Student: What is the starting design, and how does it sit?
It is an antibody Fv aimed at ClpS, the ATP-dependent Clp protease adapter protein, from Chloroflexota.
Target: MSASDVWHETDTGRETGTDFDEAIEPRVKVFIHNDDVTPYDFVVIILQRFFGLNLLQAEHVTYIAHVSGRAYVTTLPKSEAEKRVGQAHFAAGLEGYPLTFTIEPE
Starting design: VH: EVQLVESGGGLVQPGRSLRLSCTTSGFPFSKAFMSWFRQAPGKGLEWVGFIRNKANGGTAEYAAFVKGRFTISRDDSRSIAYLQMTSLKPEDTAVYYCSRLLPGLRLYAYWGQGTLVTVSS VL: DILMTQTPLSLSVTPGQPASISCKSSQSLLDDDGITYLYWYLQKPGQSPQLLIYEVSNRYSGVPERFSGSGSGTDFTLKIRRVEAEDVGVYYCMQSLQDPVTFGQGTKVEIK

Structure prediction before any mutation:
Amino acid sequence: MSASDVWHETDTGRETGTDFDEAIEPRVKVFIHNDDVTPYDFVVIILQRFFGLNLLQAEHVTYIAHVSGRAYVTTLPKSEAEKRVGQAHFAAGLEGYPLTFTIEPE
Amino acid sequence: EVQLVESGGGLVQPGRSLRLSCTTSGFPFSKAFMSWFRQAPGKGLEWVGFIRNKANGGTAEYAAFVKGRFTISRDDSRSIAYLQMTSLKPEDTAVYYCSRLLPGLRLYAYWGQGTLVTVSS
Amino acid sequence: DILMTQTPLSLSVTPGQPASISCKSSQSLLDDDGITYLYWYLQKPGQSPQLLIYEVSNRYSGVPERFSGSGSGTDFTLKIRRVEAEDVGVYYCMQSLQDPVTFGQGTKVEIK
């Protein structure tokens, strides 16, 4: 990568790929944490709506969080994970639930 | 366990008033939006209105048919929502249900058992 | 107001046979957030409504796998793969895209 062409995507062909405009970012793990207030069925809905789990997956994750204190939800690109966690926290906050998700490096 | 229990229904003459209560437990009521629905005998379900939590202004919205006759209120210290009905008409005869609105999800997952209001001479 | 139209309004089913209920809305229920605000409820005799399906196709907690929802835009379907005696009641579709929240007329399902 020479200084003269390194900041340009040009026909010089220095790095080849289909689309350098695509976001390439680290993937992160999303975890859900147990609390004694948030109802089981609310958690299942949040997991399905914001994290795309099907019913069986969401019920499994919710149960594991209940018995183990926390559970793995999914792995996503960092910006997507932050967006969906924010949406889930906002929805839970509207209902007064202390439902918490965290993000950890992959 | 989430519970909602409606009470206060009964037989009432047209033009009179009646207050329904929705007694709740098992969730942080002060954070909830609460809604009322009704169902005339043998008919479908109809939205009456809802009330926001205090953090969102504590204000209520109503269906057009209400026309100022009904007032939804809340008592967060007792975890009770109310539907005050005035100027009752025979067409207000219905089973009245309360339900908790999950506003981030636009979802009504929790319903009470209902209380019957009969408006008849 | 969004009009919700269900068909059929009544359905008599032999136990173990499938049932299918159609719901049509007067306008698309798809919102700018990419979510379609269409729900299915069952009201068993003498009971309050209970949520079966939310956002078109997601089964609510505790709802048996024999129930499934599908559709998009303005056309939606609830299916019961093998009807059981406990499935008797009135089924309603509902939209919460905009106030007032509106329901279909209901489909009464009974066992013959």

Tutor: Every structure and binding outcome here is a model's prediction, not a measurement. H: and L: mark the antibody's heavy and light chains, each numbered sequentially; unprefixed residues are the target's. CDR-H3 lies against Phe42, Ile45, Arg49 and Glu95, while CDR-H1 reaches Gly96 and Tyr97. The light chain meets Asp41, Ile45 and Gln48 and forms salt bridges with Arg49.

Student: The first round puts arginine in place of H:Pro103, a CDR-H3 residue that only grazes Glu95. What happens?

Tutor: Predicted affinity rises sharply, making this the best design so far. The arginine packs against Leu94 and hydrogen-bonds to its backbone, while its own backbone bonds to Glu95. Proline has no backbone NH to donate, so removing it may matter as much as adding arginine.

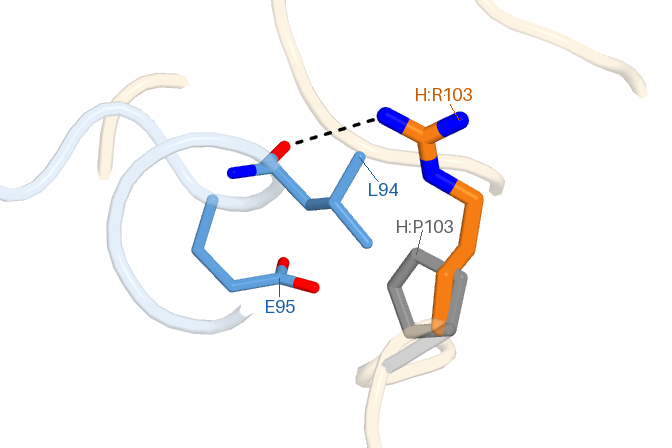
Arginine in place of H:Pro103 beside Leu94 and Glu95, with the old side chain gray, the new orange and target residues blue. Dashes in these pictures mark polar contacts in a single prediction; the text counts only contacts that most of the models share.

Student: What about glutamate in place of that H:Arg103, with its hold on Leu94 and Glu95?

Tutor: Predicted affinity holds steady, and arginine stays. Glutamate loses Leu94 but keeps the backbone bond to Glu95, and H:Arg100 and H:Gly104 gain bonds there. That suggests the backbone counts for more than the charge.

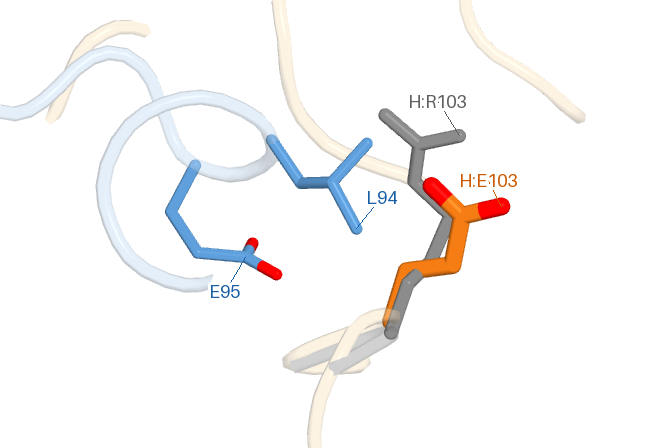
Glutamate in place of H:Arg103, with Leu94 and Glu95.

Student: Next come arginine in place of H:Leu107, which brushes Ile45, and glutamate in place of L:Ser61, loosely near Asp41 and Glu59 in CDR-L2?

Tutor: Predicted affinity falls steeply, and the model cannot place the antibody with confidence. Charge beside hydrophobic Ile45 could be responsible, as could an acid beside two acids.

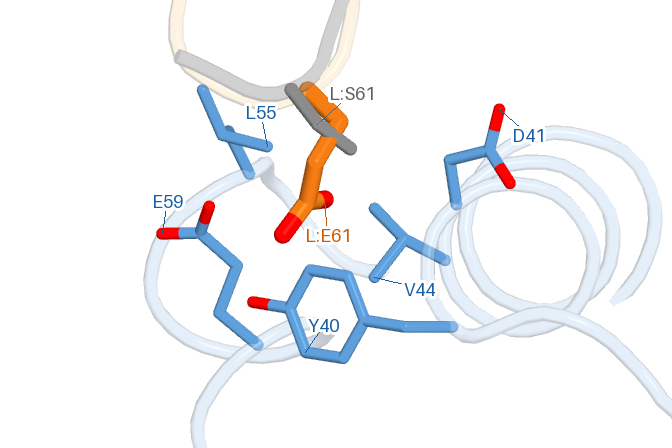
Glutamate in place of L:Ser61, laid onto the earlier pose near Tyr40, Asp41, Val44, Leu55 and Glu59.

Student: And proline in place of H:Gly104, which skims Leu94 and Glu95?

Tutor: Predicted affinity falls. Proline packs against Ala91 and Glu95, but L:Arg59 loses its backbone bond to Gln48. The loop may need glycine's flexibility or its free NH.

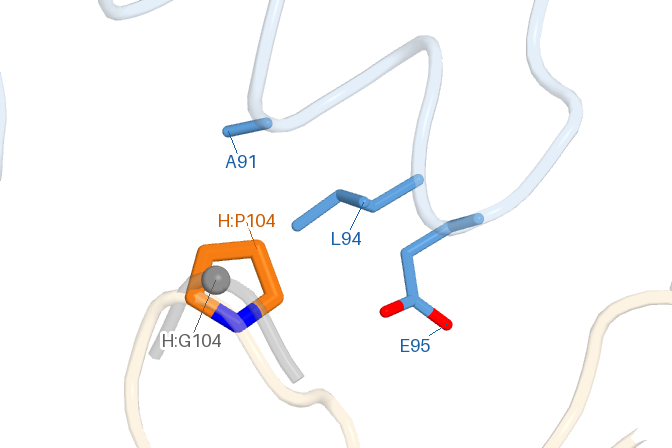
Proline in place of H:Gly104, with Ala91, Leu94 and Glu95.

Student: Suppose we put valine in place of L:Ile35, which rests on Arg49 from CDR-L1, and proline in place of L:Val101, in CDR-L3 with no steady target contact?

Tutor: Predicted affinity rises, and both edits carry forward. Valine hardly reaches Arg49, proline makes no lasting contact, and H:Leu107 now packs against Ile45. The loops may settle differently, but the contacts do not clearly explain the gain.

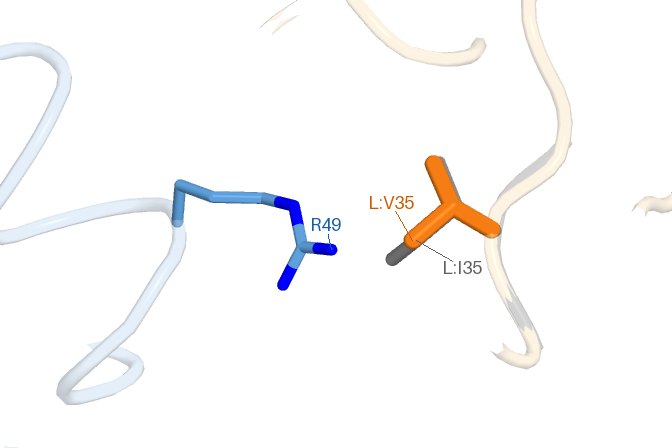
Valine in place of L:Ile35, beside Arg49.

Student: Now histidine in place of H:Leu107, and glutamine in place of framework residue L:Tyr54? Both originals pack against Ile45, and the tyrosine also touches and hydrogen-bonds to Gln48.

Tutor: There is a large fall in predicted affinity. Histidine makes only glancing contact with Ile45; glutamine keeps Ile45 but loses Gln48. Together they probably weaken the hydrophobic cover over Ile45.

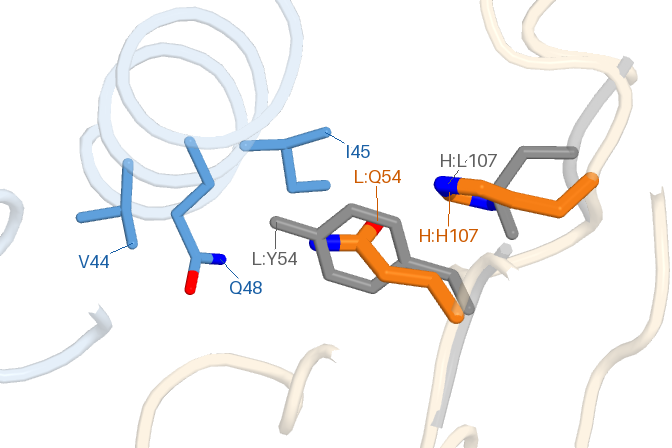
Glutamine in place of L:Tyr54 and histidine in place of H:Leu107, with Val44, Ile45 and Gln48.

Student: How about lysine in place of H:Leu105, which lies on Ile45 and Arg49, with tyrosine in place of H:Leu107, also on Ile45?

Tutor: Predicted affinity falls a long way, and no reliable pose emerges. Lysine would bring positive charge near Arg49, and tyrosine may be too bulky. Every replacement of H:Leu107 so far comes with a second edit, so its own share is uncertain.

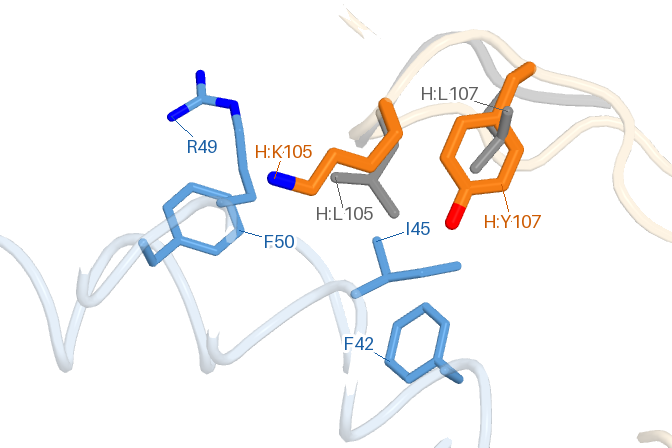
Lysine in place of H:Leu105 and tyrosine in place of H:Leu107, laid onto the earlier pose near Phe42, Ile45, Arg49 and Phe50.

Student: What of tryptophan in place of both H:Phe27, against Tyr97 in CDR-H1, and H:Tyr110, which packs on and hydrogen-bonds to Asp41?

Tutor: Predicted affinity is little changed, so neither is kept. H:Trp27 still meets Tyr97, and H:Trp110 keeps the Asp41 bond while adding Pro39 and Phe42. More contact here apparently brings no net benefit.

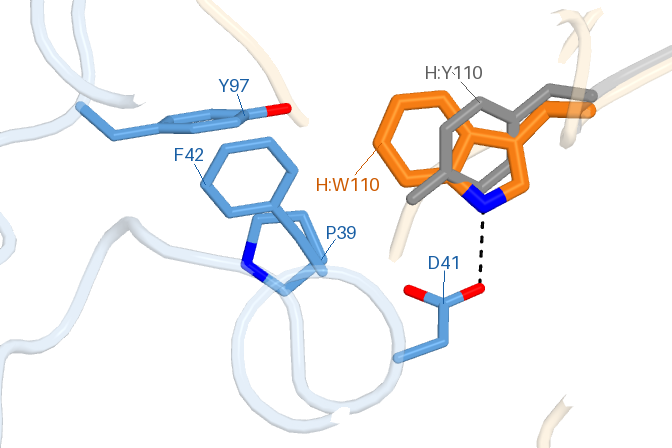
Tryptophan in place of H:Tyr110, with Pro39, Asp41, Phe42 and Tyr97.

Student: And tryptophan in place of H:Tyr110, this time with arginine in place of L:Tyr60, which bonds to Asp41 and packs against it and Ile45?

Tutor: The pair leaves predicted affinity level and is set aside. Tryptophan touches Pro39 and bonds to Asp41. Arginine forms a salt bridge with Asp41 but gives up Ile45, perhaps trading one benefit for another.

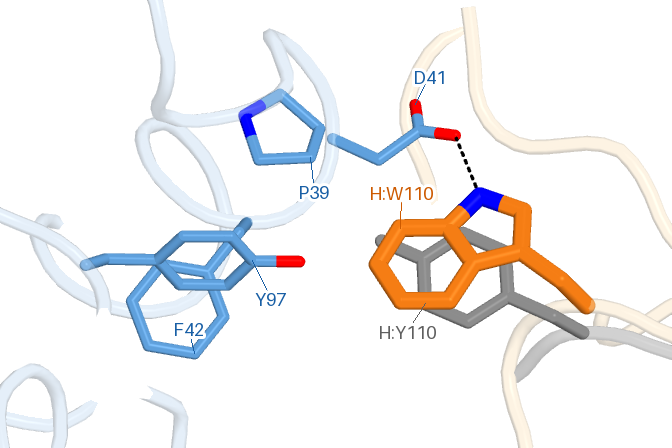
Tryptophan in place of H:Tyr110, near Pro39, Asp41, Phe42 and Tyr97.

Student: Then isoleucine in place of H:Leu102, which sits against Phe42 and Glu95, and tyrosine in place of L:Val35, at the fringe of Arg49?

Tutor: Here predicted affinity falls. Isoleucine keeps both partners, tyrosine packs against Arg49, and L:Tyr37 gains a bond to it, but H:Leu107 loses its packing on Ile45. Either new shape might shift CDR-H3.

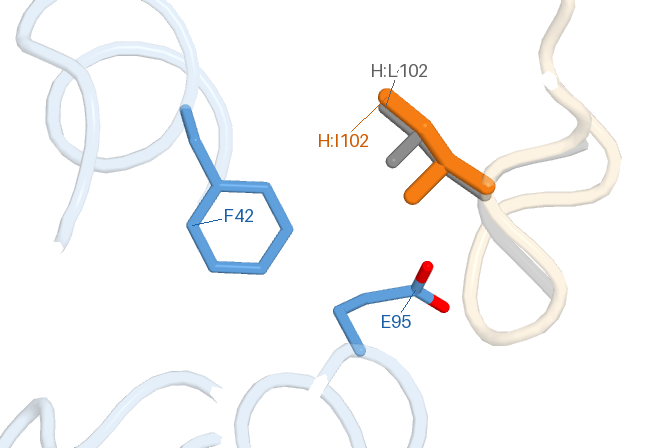
Isoleucine in place of H:Leu102, with Phe42 and Glu95.

Student: What about arginine in place of H:Lys31, on Glu95 and Gly96, plus isoleucine in place of L:Tyr54, on Ile45 and Gln48?

Tutor: Predicted affinity stays about the same, and neither carries forward. Arginine adds a bond to the Gly93 backbone. Isoleucine keeps Ile45 and loses Gln48, which L:Asn58 now touches. Tyrosine's bond to Gln48 thus seems replaceable, at least in this pairing.

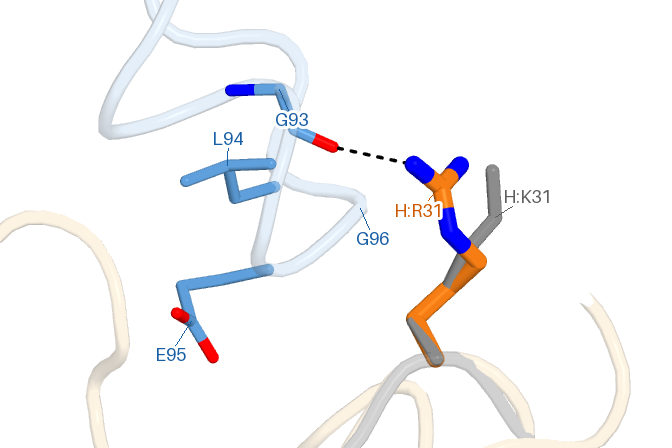
Arginine in place of H:Lys31, with Gly93, Leu94, Glu95 and Gly96.

Student: And phenylalanine in place of H:Leu101, which just reaches Glu95, with glycine in place of L:Val35, just reaching Arg49?

Tutor: Predicted affinity hardly moves, so the best design so far stands. Both positions remain marginal, which may explain their tolerance. H:Leu107 loses its Ile45 packing here too, so that loss need not be costly.

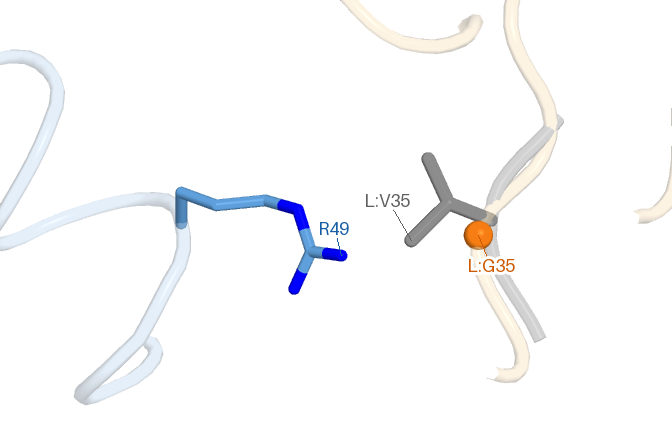
Glycine in place of L:Val35, near Arg49.

Student: Next, lysine in place of both H:Tyr110, bonded to Asp41, and L:Asn58, which grazes Gln48 from CDR-L2?

Tutor: Predicted affinity rises, and both lysines are kept. L:Lys58 packs against Gln48 and Arg49, while H:Lys110 scarcely touches Asp41 and H:Arg100 loses its salt bridge with Glu95. The new packing may help, as may added positive charge facing an acidic target, but neither edit can be credited alone.

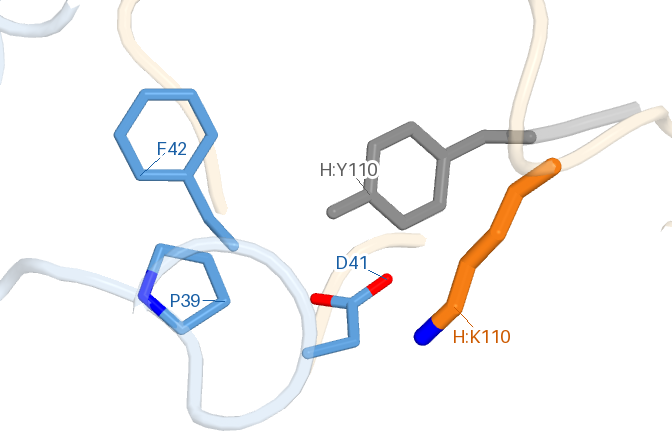
Lysine in place of H:Tyr110, with Pro39, Asp41 and Phe42.

Student: What follows from arginine in place of both H:Leu101, at the edge of Glu95, and L:Tyr60, on Asp41 and Ile45?

Tutor: A fall in predicted affinity. H:Arg101 stays marginal, and L:Arg60 again swaps Ile45 for a salt bridge with Asp41. That swap appeared earlier without a net loss, so H:Arg101 or the nearby H:Lys110 may make the difference.

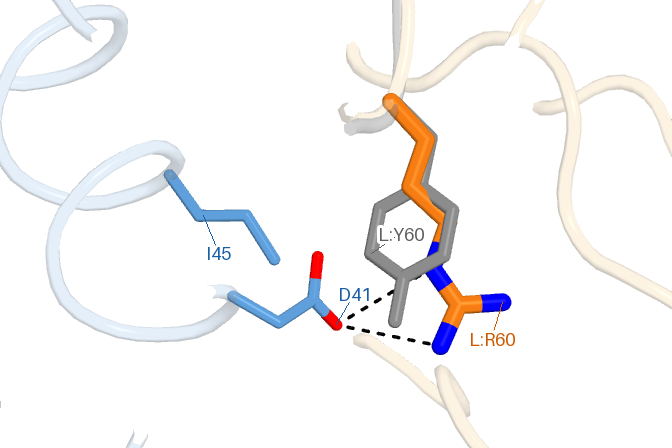
Arginine in place of L:Tyr60, with Asp41 and Ile45.

Student: And serine in place of H:Arg103, on Leu94 and Glu95, with arginine in place of L:Tyr54, on Ile45 and Gln48?

Tutor: Predicted affinity falls. Serine keeps only the backbone bond to Glu95. Arginine retains tyrosine's contacts and adds a bond to the Ile45 backbone, while H:Leu107 slips off Ile45. Since glutamate loses Leu94 without harm, charge beside Ile45 is the likelier cause, though unproven.

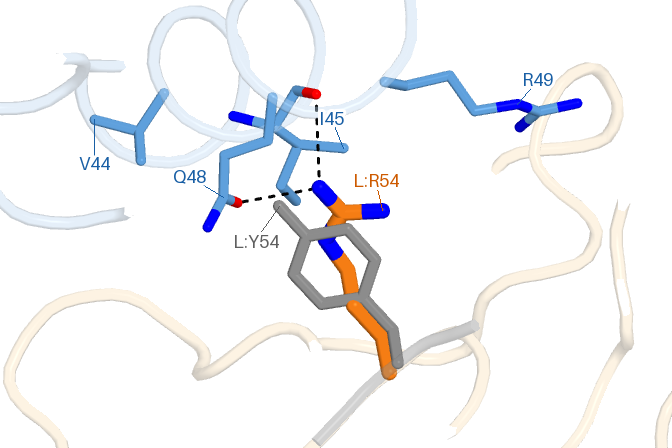
Arginine in place of L:Tyr54, with Val44, Ile45, Gln48 and Arg49.

Student: Which design is best overall?

Tutor: The one with H:Arg103, H:Lys110, L:Val35, L:Lys58 and L:Pro101. Its predicted affinity is far above the start's, and its interface is modelled with confidence.
Final design: VH: EVQLVESGGGLVQPGRSLRLSCTTSGFPFSKAFMSWFRQAPGKGLEWVGFIRNKANGGTAEYAAFVKGRFTISRDDSRSIAYLQMTSLKPEDTAVYYCSRLLRGLRLYAKWGQGTLVTVSS VL: DILMTQTPLSLSVTPGQPASISCKSSQSLLDDDGVTYLYWYLQKPGQSPQLLIYEVSKRYSGVPERFSGSGSGTDFTLKIRRVEAEDVGVYYCMQSLQDPPTFGQGTKVEIK

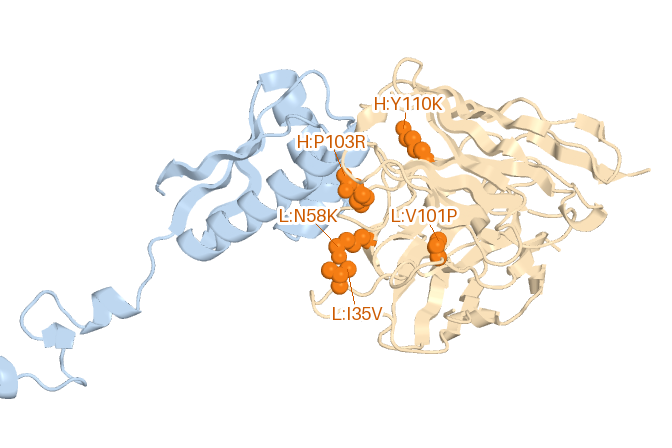
The final complex, with the target pale blue, the binder pale orange and side chains that differ from the start as orange spheres.

Student: So what does this target want from a binder?

Tutor: The predictions favor hydrophobic cover over Phe42, Ile45 and Phe50, supplied by H:Leu102, H:Leu105, H:Leu107, L:Tyr54 and L:Tyr60. Beside Leu94 and Glu95, they favor a backbone free to hydrogen-bond, with arginine or glutamate at H:103 and glycine at H:104. Polar partners surround this patch: L:Glu55 for Arg49, L:Tyr60 for Asp41 and H:Arg100 for Tyr97. The lysines at L:58 and H:110 are favored as a pair.

They argue against proline at H:103 or H:104 and, less certainly because those edits come in pairs, against polar or charged replacements at H:105, H:107 and L:54, or an acid at L:61. Extra bulk or another salt bridge does not reliably raise predicted affinity.